# Designing a minibinder against a bacterial fumarylacetoacetase-like protein

The target is a bacterial fumarylacetoacetase-like C-terminal domain-containing protein: MDKIVCVGKNYIDHAKELGDAIPENPVLFIKPKSILRAAIDHEELSLVIPQVSSSLHYEAEIVLRLDKGGYQLDLKEAEKAIGAVSIGLDMTLRDLQAKQKKNGHPWTTSKVFPDSAVVGPWLRVSEFSNYLDEKFTFSLDDKIKQEGFGKNMIMNPIECVSYISKFFPLVAGDLIFTGTPAGVGPVVAGQKGVLSFGAIRYSVLWGI

The starting binder has 69 residues: MPPLLAEAWRLLYQAAHAKSEGDDAAERRTLERLEEVLERYRREYGADDPTYIFMKAVGARRMSELDAR

Co-folded model of the target and the binder:
């Protein structure tokens, strides 16, 4: 596994929620593997709150794991590259990101910090072929905060992989975070999040 | 991004909005306009640009899904 590629603004309700201008193209950014936390089924992960005093927000997303990579993949090749799916968190320092957007700056420090990417256990696409129709959820302290369906993506998973691969190579084990629906919001120390997607269920606890 | 491809992306976004509102007629009109914009791009610049290829594929899928409803 080499990297995590994230697709921004891939759900219309989330784009409306933030009030951002319509981008001229799909938004891509990268997180390094060094900040990834991975849960096994029914595990509770302890996550750190970053030391910078910024608003830490959750973003629940369908995550793809590639069985094989490539460069300039067509749609058929991209489909074959996707091996497994999960649900994850694209953690974001929201107030820092807002500054970076306003100044036309890279989002690196608002997206890349300890524990800023979380992923759950994997289901094979062959065993979860209806995953785009399946509801995924994130709750915080027993209150549902995000609900989404992959079928509502502007770019579906195959299109995401094909598009990304036009710009740079993908490798086996790479993760693709496919965007978040509406309902993003803050987290503070002591809160517990629960992620569910088909048979996948796990929780996170932010540091006390 | 070239002006015609920027317009195509805005039309995809508008089509997604129409879909979220349950407005099939608006979604169809928007996707038809998208096809027109992409055909103008193809005539002038060809079909090799990765953003063009992407937009055409997404538009075609969305139209197919709309037709099936």
């Amino acid at each position: 596994m080499d990297k995590i590629v994230c697709v921004g603004k891939n759900y219309i309700d989330h784009a409306k929620e933030l009030g951002d201008a319509i981008p001229e193209n799909p938004v891509l950014f990268i997180k390094p593997k060094s900040i990834l936390r991975a849960a096994i089924d029914h595990e509770e992960l302890s996550l750190v709150i970053p030391q910078v005093s910024s608003s830490l927000h959750y973003e629940a997303e369908i995550v793809l794991r590639l069985d094989k990579g490539g460069y300039q993949l067509d749609l058929k090749e991209a489909e074959k590259a996707i091996g497994a799916v999960s649900i994850g968190l694209d953690m974001t320092l929201r107030d820092l990101q807002a500054k970076q957007k306003k100044n036309g700056h890279p989002w690196t420090t608002s997206k890349v910090f300890p524990d800023s990417a979380v992923v759950g256990p994997w289901l094979r696409v062959s065993e979860f072929s209806n995953y785009l129709d399946e509801k995924f959820t994130f709750s915080l302290d027993d209150k549902i905060k995000q609900e989404g369906f992959g079928k509502n993506m502007i770019m579906n998973p195959i299109e995401c992989v094909s598009y990304i691969s036009k710009f740079f190579p993908l490798v086996a084990g790479d993760l693709i975070f496919t965007g978040t629906p509406a309902g993003v919001g803050p987290v503070v120390a002591g809160q517990k999040g629960v992620l569910s997607f088909g048979a996948i269920r796990y929780s996170v606890l932010w540091g006390i | 991004m070239p002006p015609l491809l920027a317009e195509a992306w805005r039309l995809l976004y508008q089509a997604a909005h129409a879909k979220s509102e349950g407005d099939d007629a608006a979604e169809r009109r928007t996707l038809e306009r998208l096809e027109e914009v992409l055909e103008r791009y193809r005539r002038e610049y060809g079909a090799d640009d990765p953003t063009y290829i992407f937009m055409k594929a997404v538009g075609a899928r969305r139209m197919s899904e709309l037709d099936a409803r």

The binder's first helix lies along the target's Ile12, Ala15, Lys16 and the loop from Ile22 to Pro26. Its third helix faces the target's Met155 and Asn156 and the helix bearing Glu159, Tyr163 and Lys166. Both helices reach the target's Ile154.

All structures and outcomes here are computed, and none has been confirmed by experiment. Each candidate is made from and compared with the parent, the best design so far.

## 1. Ala6Gln/Arg62His

What happens when the binder's first and third helices each take one change?

Result: a large predicted gain, and this candidate becomes the parent. Arg62 only grazes the target's Ile154, whereas His62 rests against it and hydrogen-bonds to its backbone. The binder's Leu12 also settles onto Ile154, though a few contacts elsewhere fade. Gln6, like the alanine, just brushes the target's Glu24. The compact histidine is the likelier contributor, but neither change is tested alone.

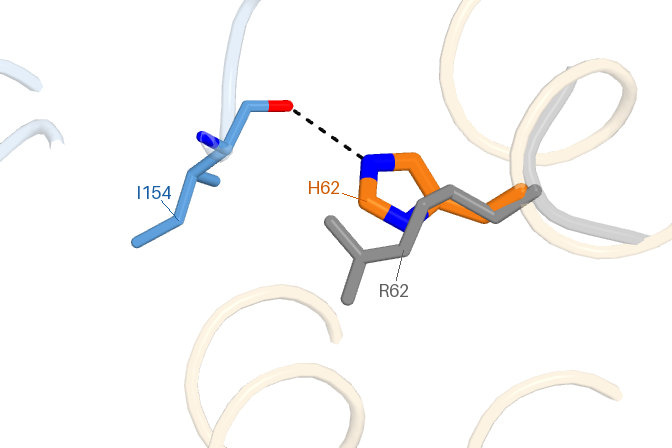
Arg62His beside the target's Ile154, with the old side chain gray, the new one orange and target residues blue. Throughout, dashed lines are the polar contacts of just the one model drawn; some don't hold up in repeat predictions, and the text doesn't count them.

## 2. Gln6Arg/Arg61Gln

Can the binder trade an arginine at position 61 for one at position 6?

Result: the predicted loss is large, so the parent stays. Arg61 forms a salt bridge with the target's Glu159, hydrogen-bonds to the Ile154 backbone and leans on Asn156. The shorter, neutral Gln61 makes neither bond, and Arg6 finds no lasting partner. The binder's His62 also switches its hydrogen bond from Ile154 to Glu159. Losing Arg61 probably matters most.

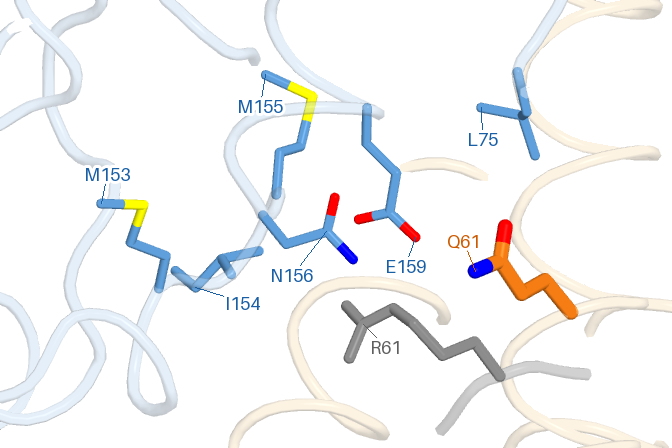
Arg61Gln near the target's Ile154, Asn156 and Glu159.

## 3. Leu12Met/Tyr13Phe

How does the first helix respond to a more flexible side chain and one less hydroxyl?

Result: a predicted loss, and both changes are dropped. The binder's Met12 has only slight contact with the target's Ile154, where leucine sat snugly. Phe13 adds contact with the target's Ile12 and Ala15, but cannot make tyrosine's hydrogen bond to the target's Lys9 backbone. Either sacrifice could be responsible.

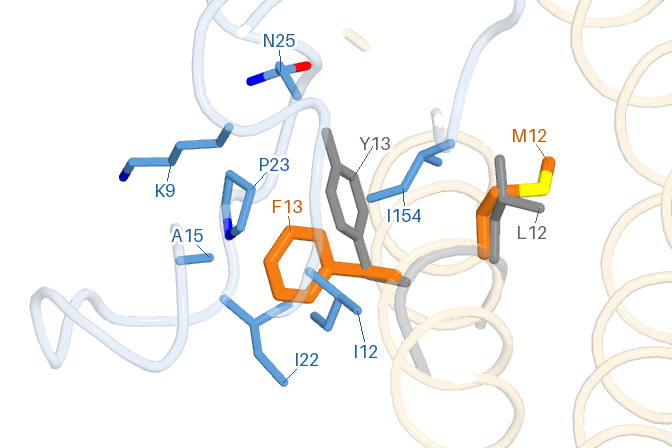
Leu12Met/Tyr13Phe among the target's Lys9, Ile12, Ile22 and Ile154.

## 4. His17Tyr/Ser20Asp

What do a larger ring and a negative charge do farther along the first helix?

Result: the pair brings a predicted gain and joins the parent. Tyr17 keeps histidine's contact with the target's Lys16 and extends to the target's Ile12. The binder's Asp20 also reaches Ile12, and replaces serine's hydrogen bond to Lys16 with a salt bridge. Both suit a patch where a positive charge adjoins a hydrophobic side chain, though their shares cannot be separated.

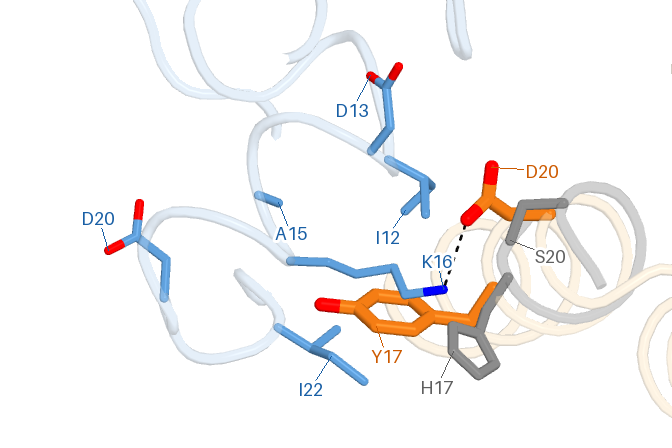
His17Tyr/Ser20Asp facing the target's Ile12 and Lys16.

## 5. Met1Gln/Trp9Arg

How do more polar side chains fare near the binder's amino terminus?

Result: this candidate suffers a large predicted loss and is set aside. Trp9 spreads across the target's Glu24, Asn25, Pro26 and Met155, while Arg9 retains only Asn25 and Pro26. A flexible, charged chain seems a poor substitute for the broad ring. Gln1 also gives up methionine's faint contacts, which may contribute.

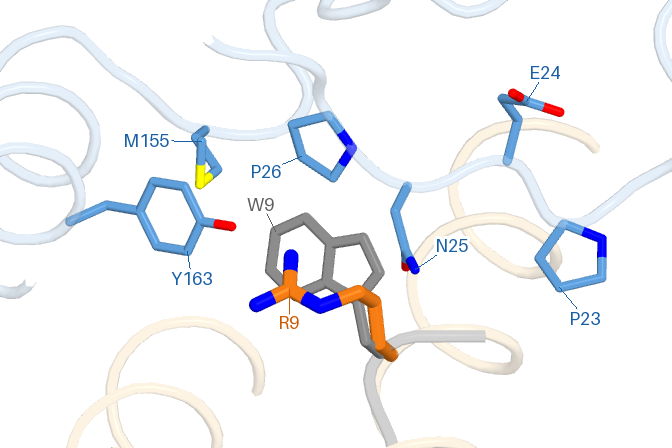
Trp9Arg against the target's Glu24, Asn25, Pro26 and Met155.

## 6. Pro50Gln

What follows from replacing a proline in the binder's third helix?

Result: the prediction is essentially unchanged, and the parent keeps Pro50. Proline skims the target's Lys166, and glutamine skims both Lys166 and Gln72. Position 50 appears too peripheral for this swap to matter.

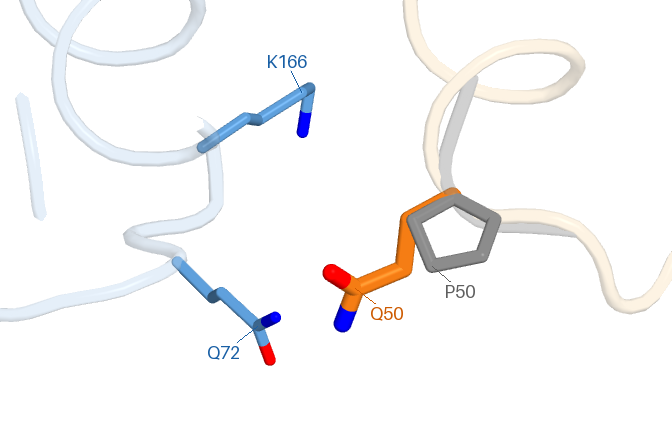
Pro50Gln near the target's Gln72 and Lys166.

## 7. Arg61Glu

What if the charge at binder position 61 is reversed?

Result: a large predicted loss leaves the parent in place. Glu61 lacks arginine's salt bridge and backbone hydrogen bond, and hardly meets the target's Glu159, which should now repel it. The neighboring His62 loses its hold on the target's Ile154 too. This single change isolates the value of Arg61, which seems to steady its neighbor as well.

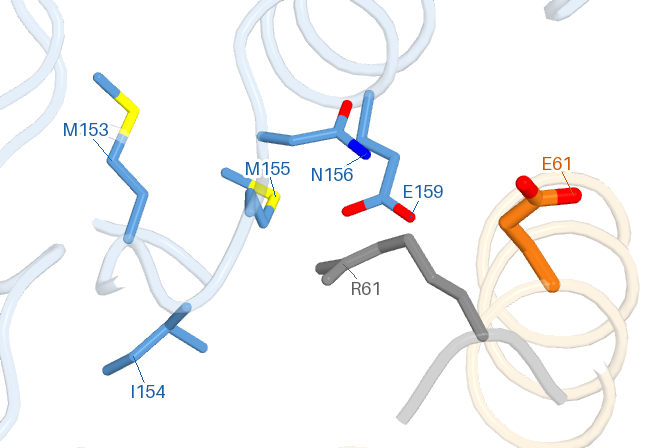
Arg61Glu beside the target's Ile154, Asn156 and Glu159.

## 8. Arg61Phe/His62Glu

How does the third helix fare with an aromatic ring and an acid side by side?

Result: the pair is discarded after a large predicted loss. The binder cannot be placed on the target with confidence, so there are no new contacts to interpret. Plausibly, the changes remove both hydrogen bonds to the target's Ile154 backbone and leave its Glu159 without a positive partner.

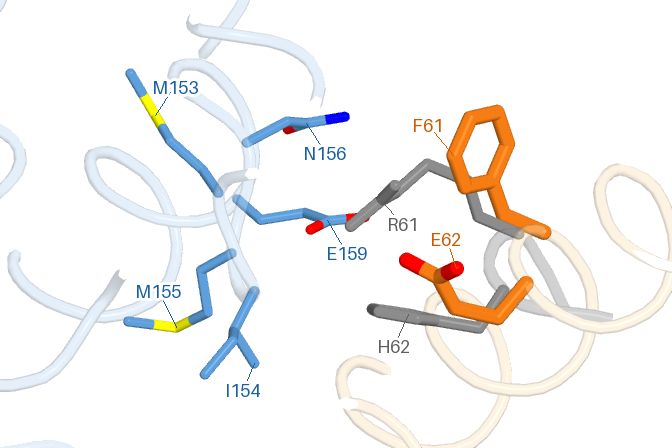
Arg61Phe/His62Glu, laid onto the parent's pose, near the target's Ile154 and Glu159.

## 9. Arg10Trp

What does a tryptophan do right next to the binder's Trp9?

Result: it gives a predicted loss, and Arg10 stays. Both side chains only brush the target's Ile22 and Pro23, with tryptophan also grazing Glu24. The contacts do not clearly explain the outcome, though the large ring may be left mostly exposed.

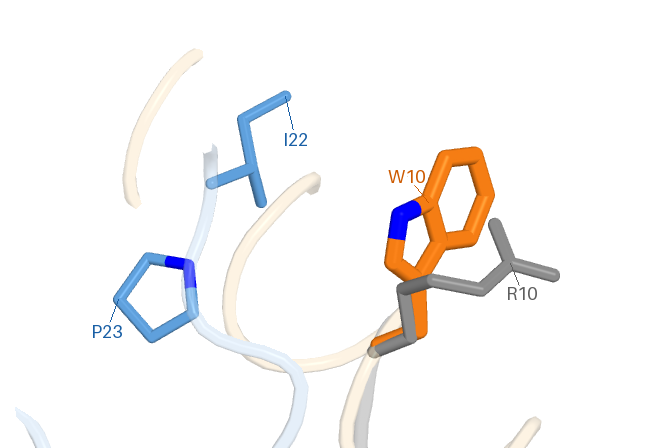
Arg10Trp alongside the target's Ile22 and Pro23.

## 10. Phe54Lys/Ala57Val

What comes of a lysine and a branched side chain in the middle of the third helix?

Result: the predicted loss is large, and neither change is kept. No reliable bound arrangement emerges. In the parent, Phe54 covers the target's Leu75, Met155, Glu159, Ser162, Tyr163 and Lys166, while Ala57 just reaches Leu75. Putting a charge into that well-covered spot is the likely problem, although valine, less suited to helices, may share the blame.

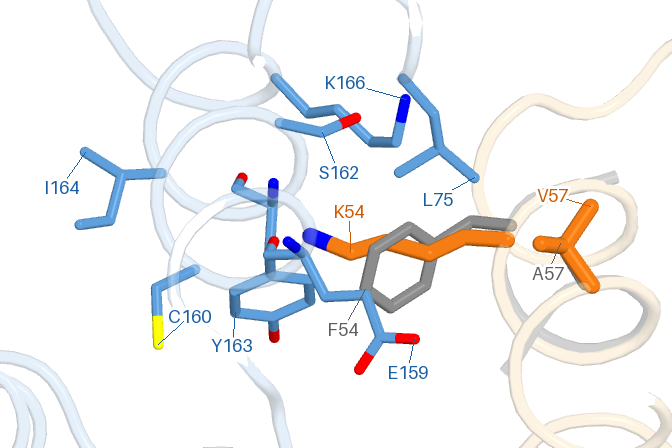
Phe54Lys/Ala57Val, laid onto the parent's pose, near the target's Leu75, Glu159, Tyr163 and Lys166.

## 11. Trp9Val

Can a compact hydrophobic residue serve at binder position 9?

Result: valine causes a large predicted loss, so the parent stands. It meets the target's Glu24 but falls short of Asn25, Pro26 and Met155. Hydrophobicity alone appears insufficient without tryptophan's breadth.

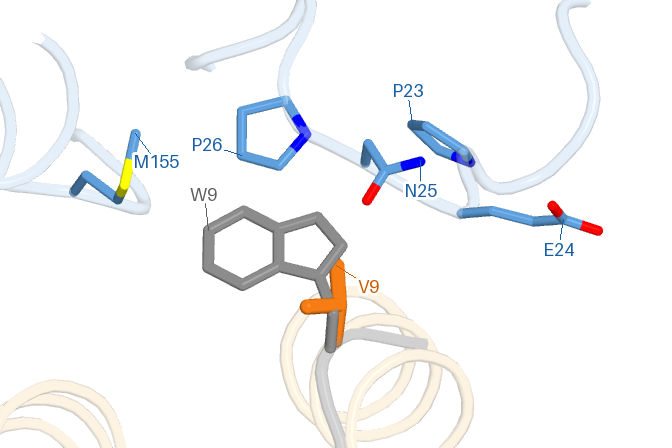
Trp9Val by the target's loop from Pro23 to Pro26 and its Met155.

## 12. Val58Ala

What is the effect of trimming the binder's Val58?

Result: another large predicted loss, and valine is retained. Val58 rests on the target's Glu159, which alanine scarcely reaches. The binder's Phe54, one turn away, also loses the target's Leu75, Ser162 and Lys166. Valine may therefore help seat the whole helix.

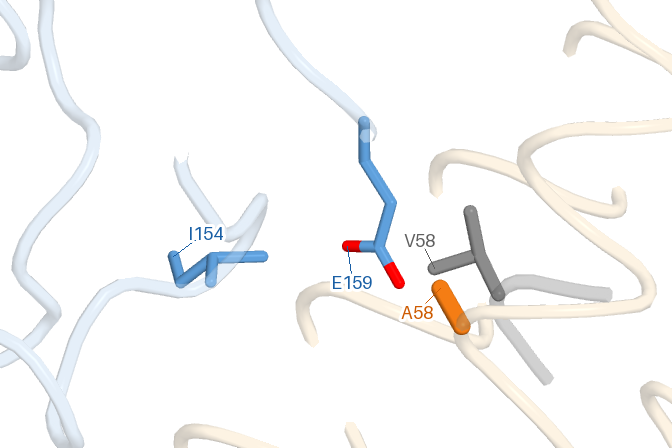
Val58Ala near the target's Ile154 and Glu159.

## 13. Ala16Leu

What happens when the binder's Ala16 grows?

Result: the candidate is rejected with a large predicted loss. Leucine keeps alanine's contact with the target's Ile154 and adds Ile12, yet on the other helix the binder's Phe54 slips from the target's Leu75, Ser162 and Lys166. The extra bulk may push the binder out of its fit, so a local contact can come at a distant cost.

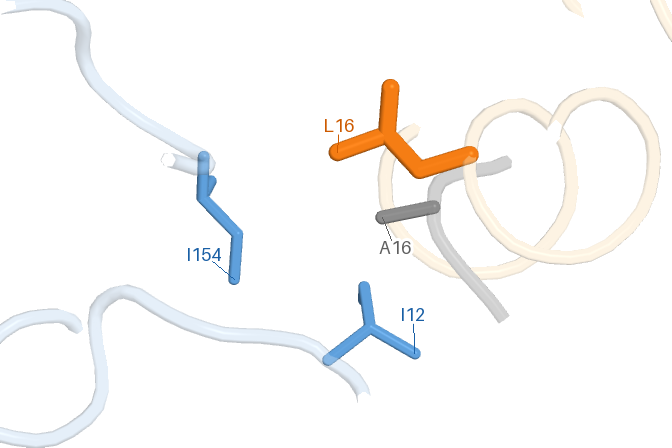
Ala16Leu by the target's Ile12 and Ile154.

## 14. Thr51Leu

How does a larger, nonpolar residue fare early in the third helix?

Result: leucine delivers a predicted gain and is carried forward. Thr51 has no consistent partner, but Leu51 nestles against the target's Tyr163, Lys166 and Phe167. Two aromatic rings and lysine's hydrocarbon stem offer a surface that should suit it. Farther away, the binder's Met1 gains a backbone hydrogen bond to the target's Asn25.

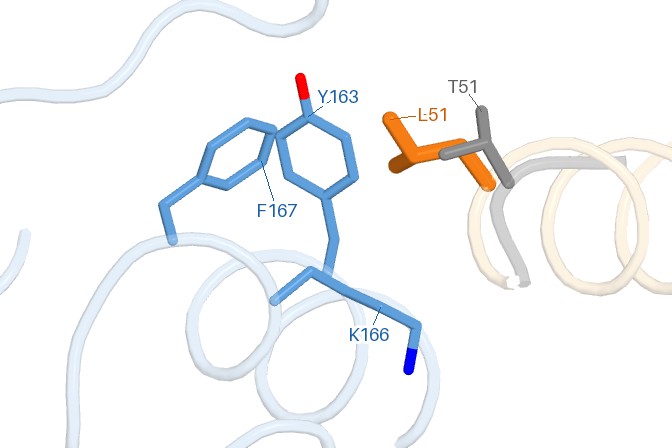
Thr51Leu facing the target's Tyr163, Lys166 and Phe167.

## 15. Trp9Ala

With Leu51 in place, what does alanine do at binder position 9?

Result: a large predicted loss, and the change is not adopted. In this parent, Trp9 hydrogen-bonds to the backbone of the target's Pro23 and Asn25 and covers Glu24 through Pro26, Ile154 and Met155. Alanine keeps only Glu24, and the binder's Met1 and Tyr13 lose contacts too. As with arginine and valine, the missing ring is the likely cause.

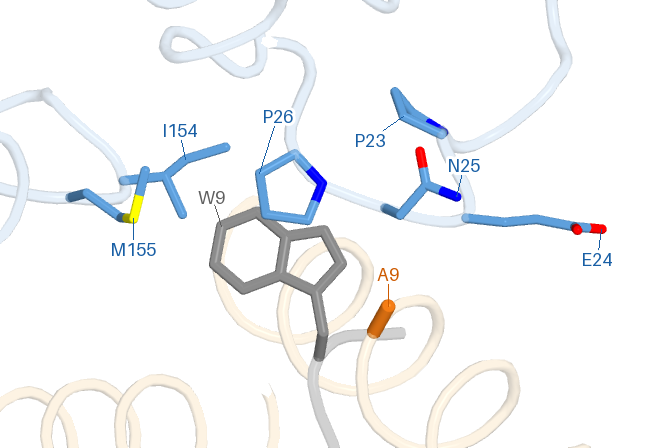
Trp9Ala near the target's loop from Pro23 to Pro26 and its Ile154 and Met155.

## What this target wants from a binder

The best design is candidate 14, which carries Ala6Gln/His17Tyr/Ser20Asp/Thr51Leu/Arg62His. It has a confidently modelled interface and a large predicted gain over the start.

Its sequence is: MPPLLQEAWRLLYQAAYAKDEGDDAAERRTLERLEEVLERYRREYGADDPLYIFMKAVGARHMSELDAR

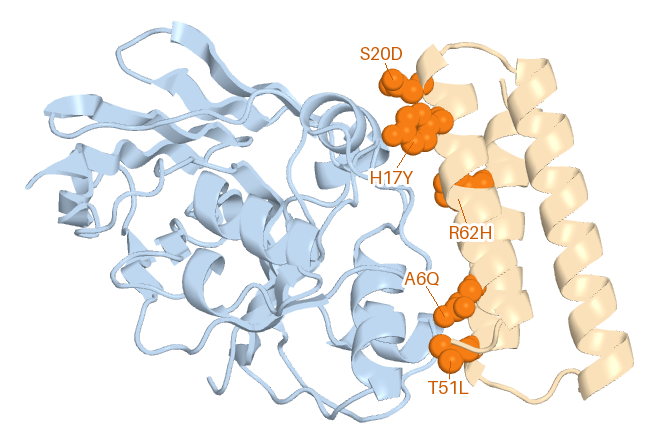
The final complex, with the target pale blue, the binder pale orange and side chains that differ from the start as orange spheres.

On the binder's first helix, the predictions favor a broad tryptophan at position 9 over the target's Pro26 loop, and a small alanine at 16 against its Ile154. They also favor keeping the binder's Leu12 with Tyr13, and pairing Tyr17 with Asp20 beside the target's Ile12 and Lys16, though each pair is tested only jointly.

On the third helix, they favor leucine at 51 for the target's aromatic patch, valine at 58 for close packing, and a long, positive arginine at 61 for the target's Glu159 and Ile154 backbone. The binder's Phe54 and hydrogen-bonding His62 also look important, but neither is changed alone.

The predictions disfavor shrinking the binder's Trp9 or Val58, removing the positive charge at 61, and placing leucine at 16 or tryptophan at 10. Added bulk appears to pay where an unused target surface can receive it without unseating the rest of the binder.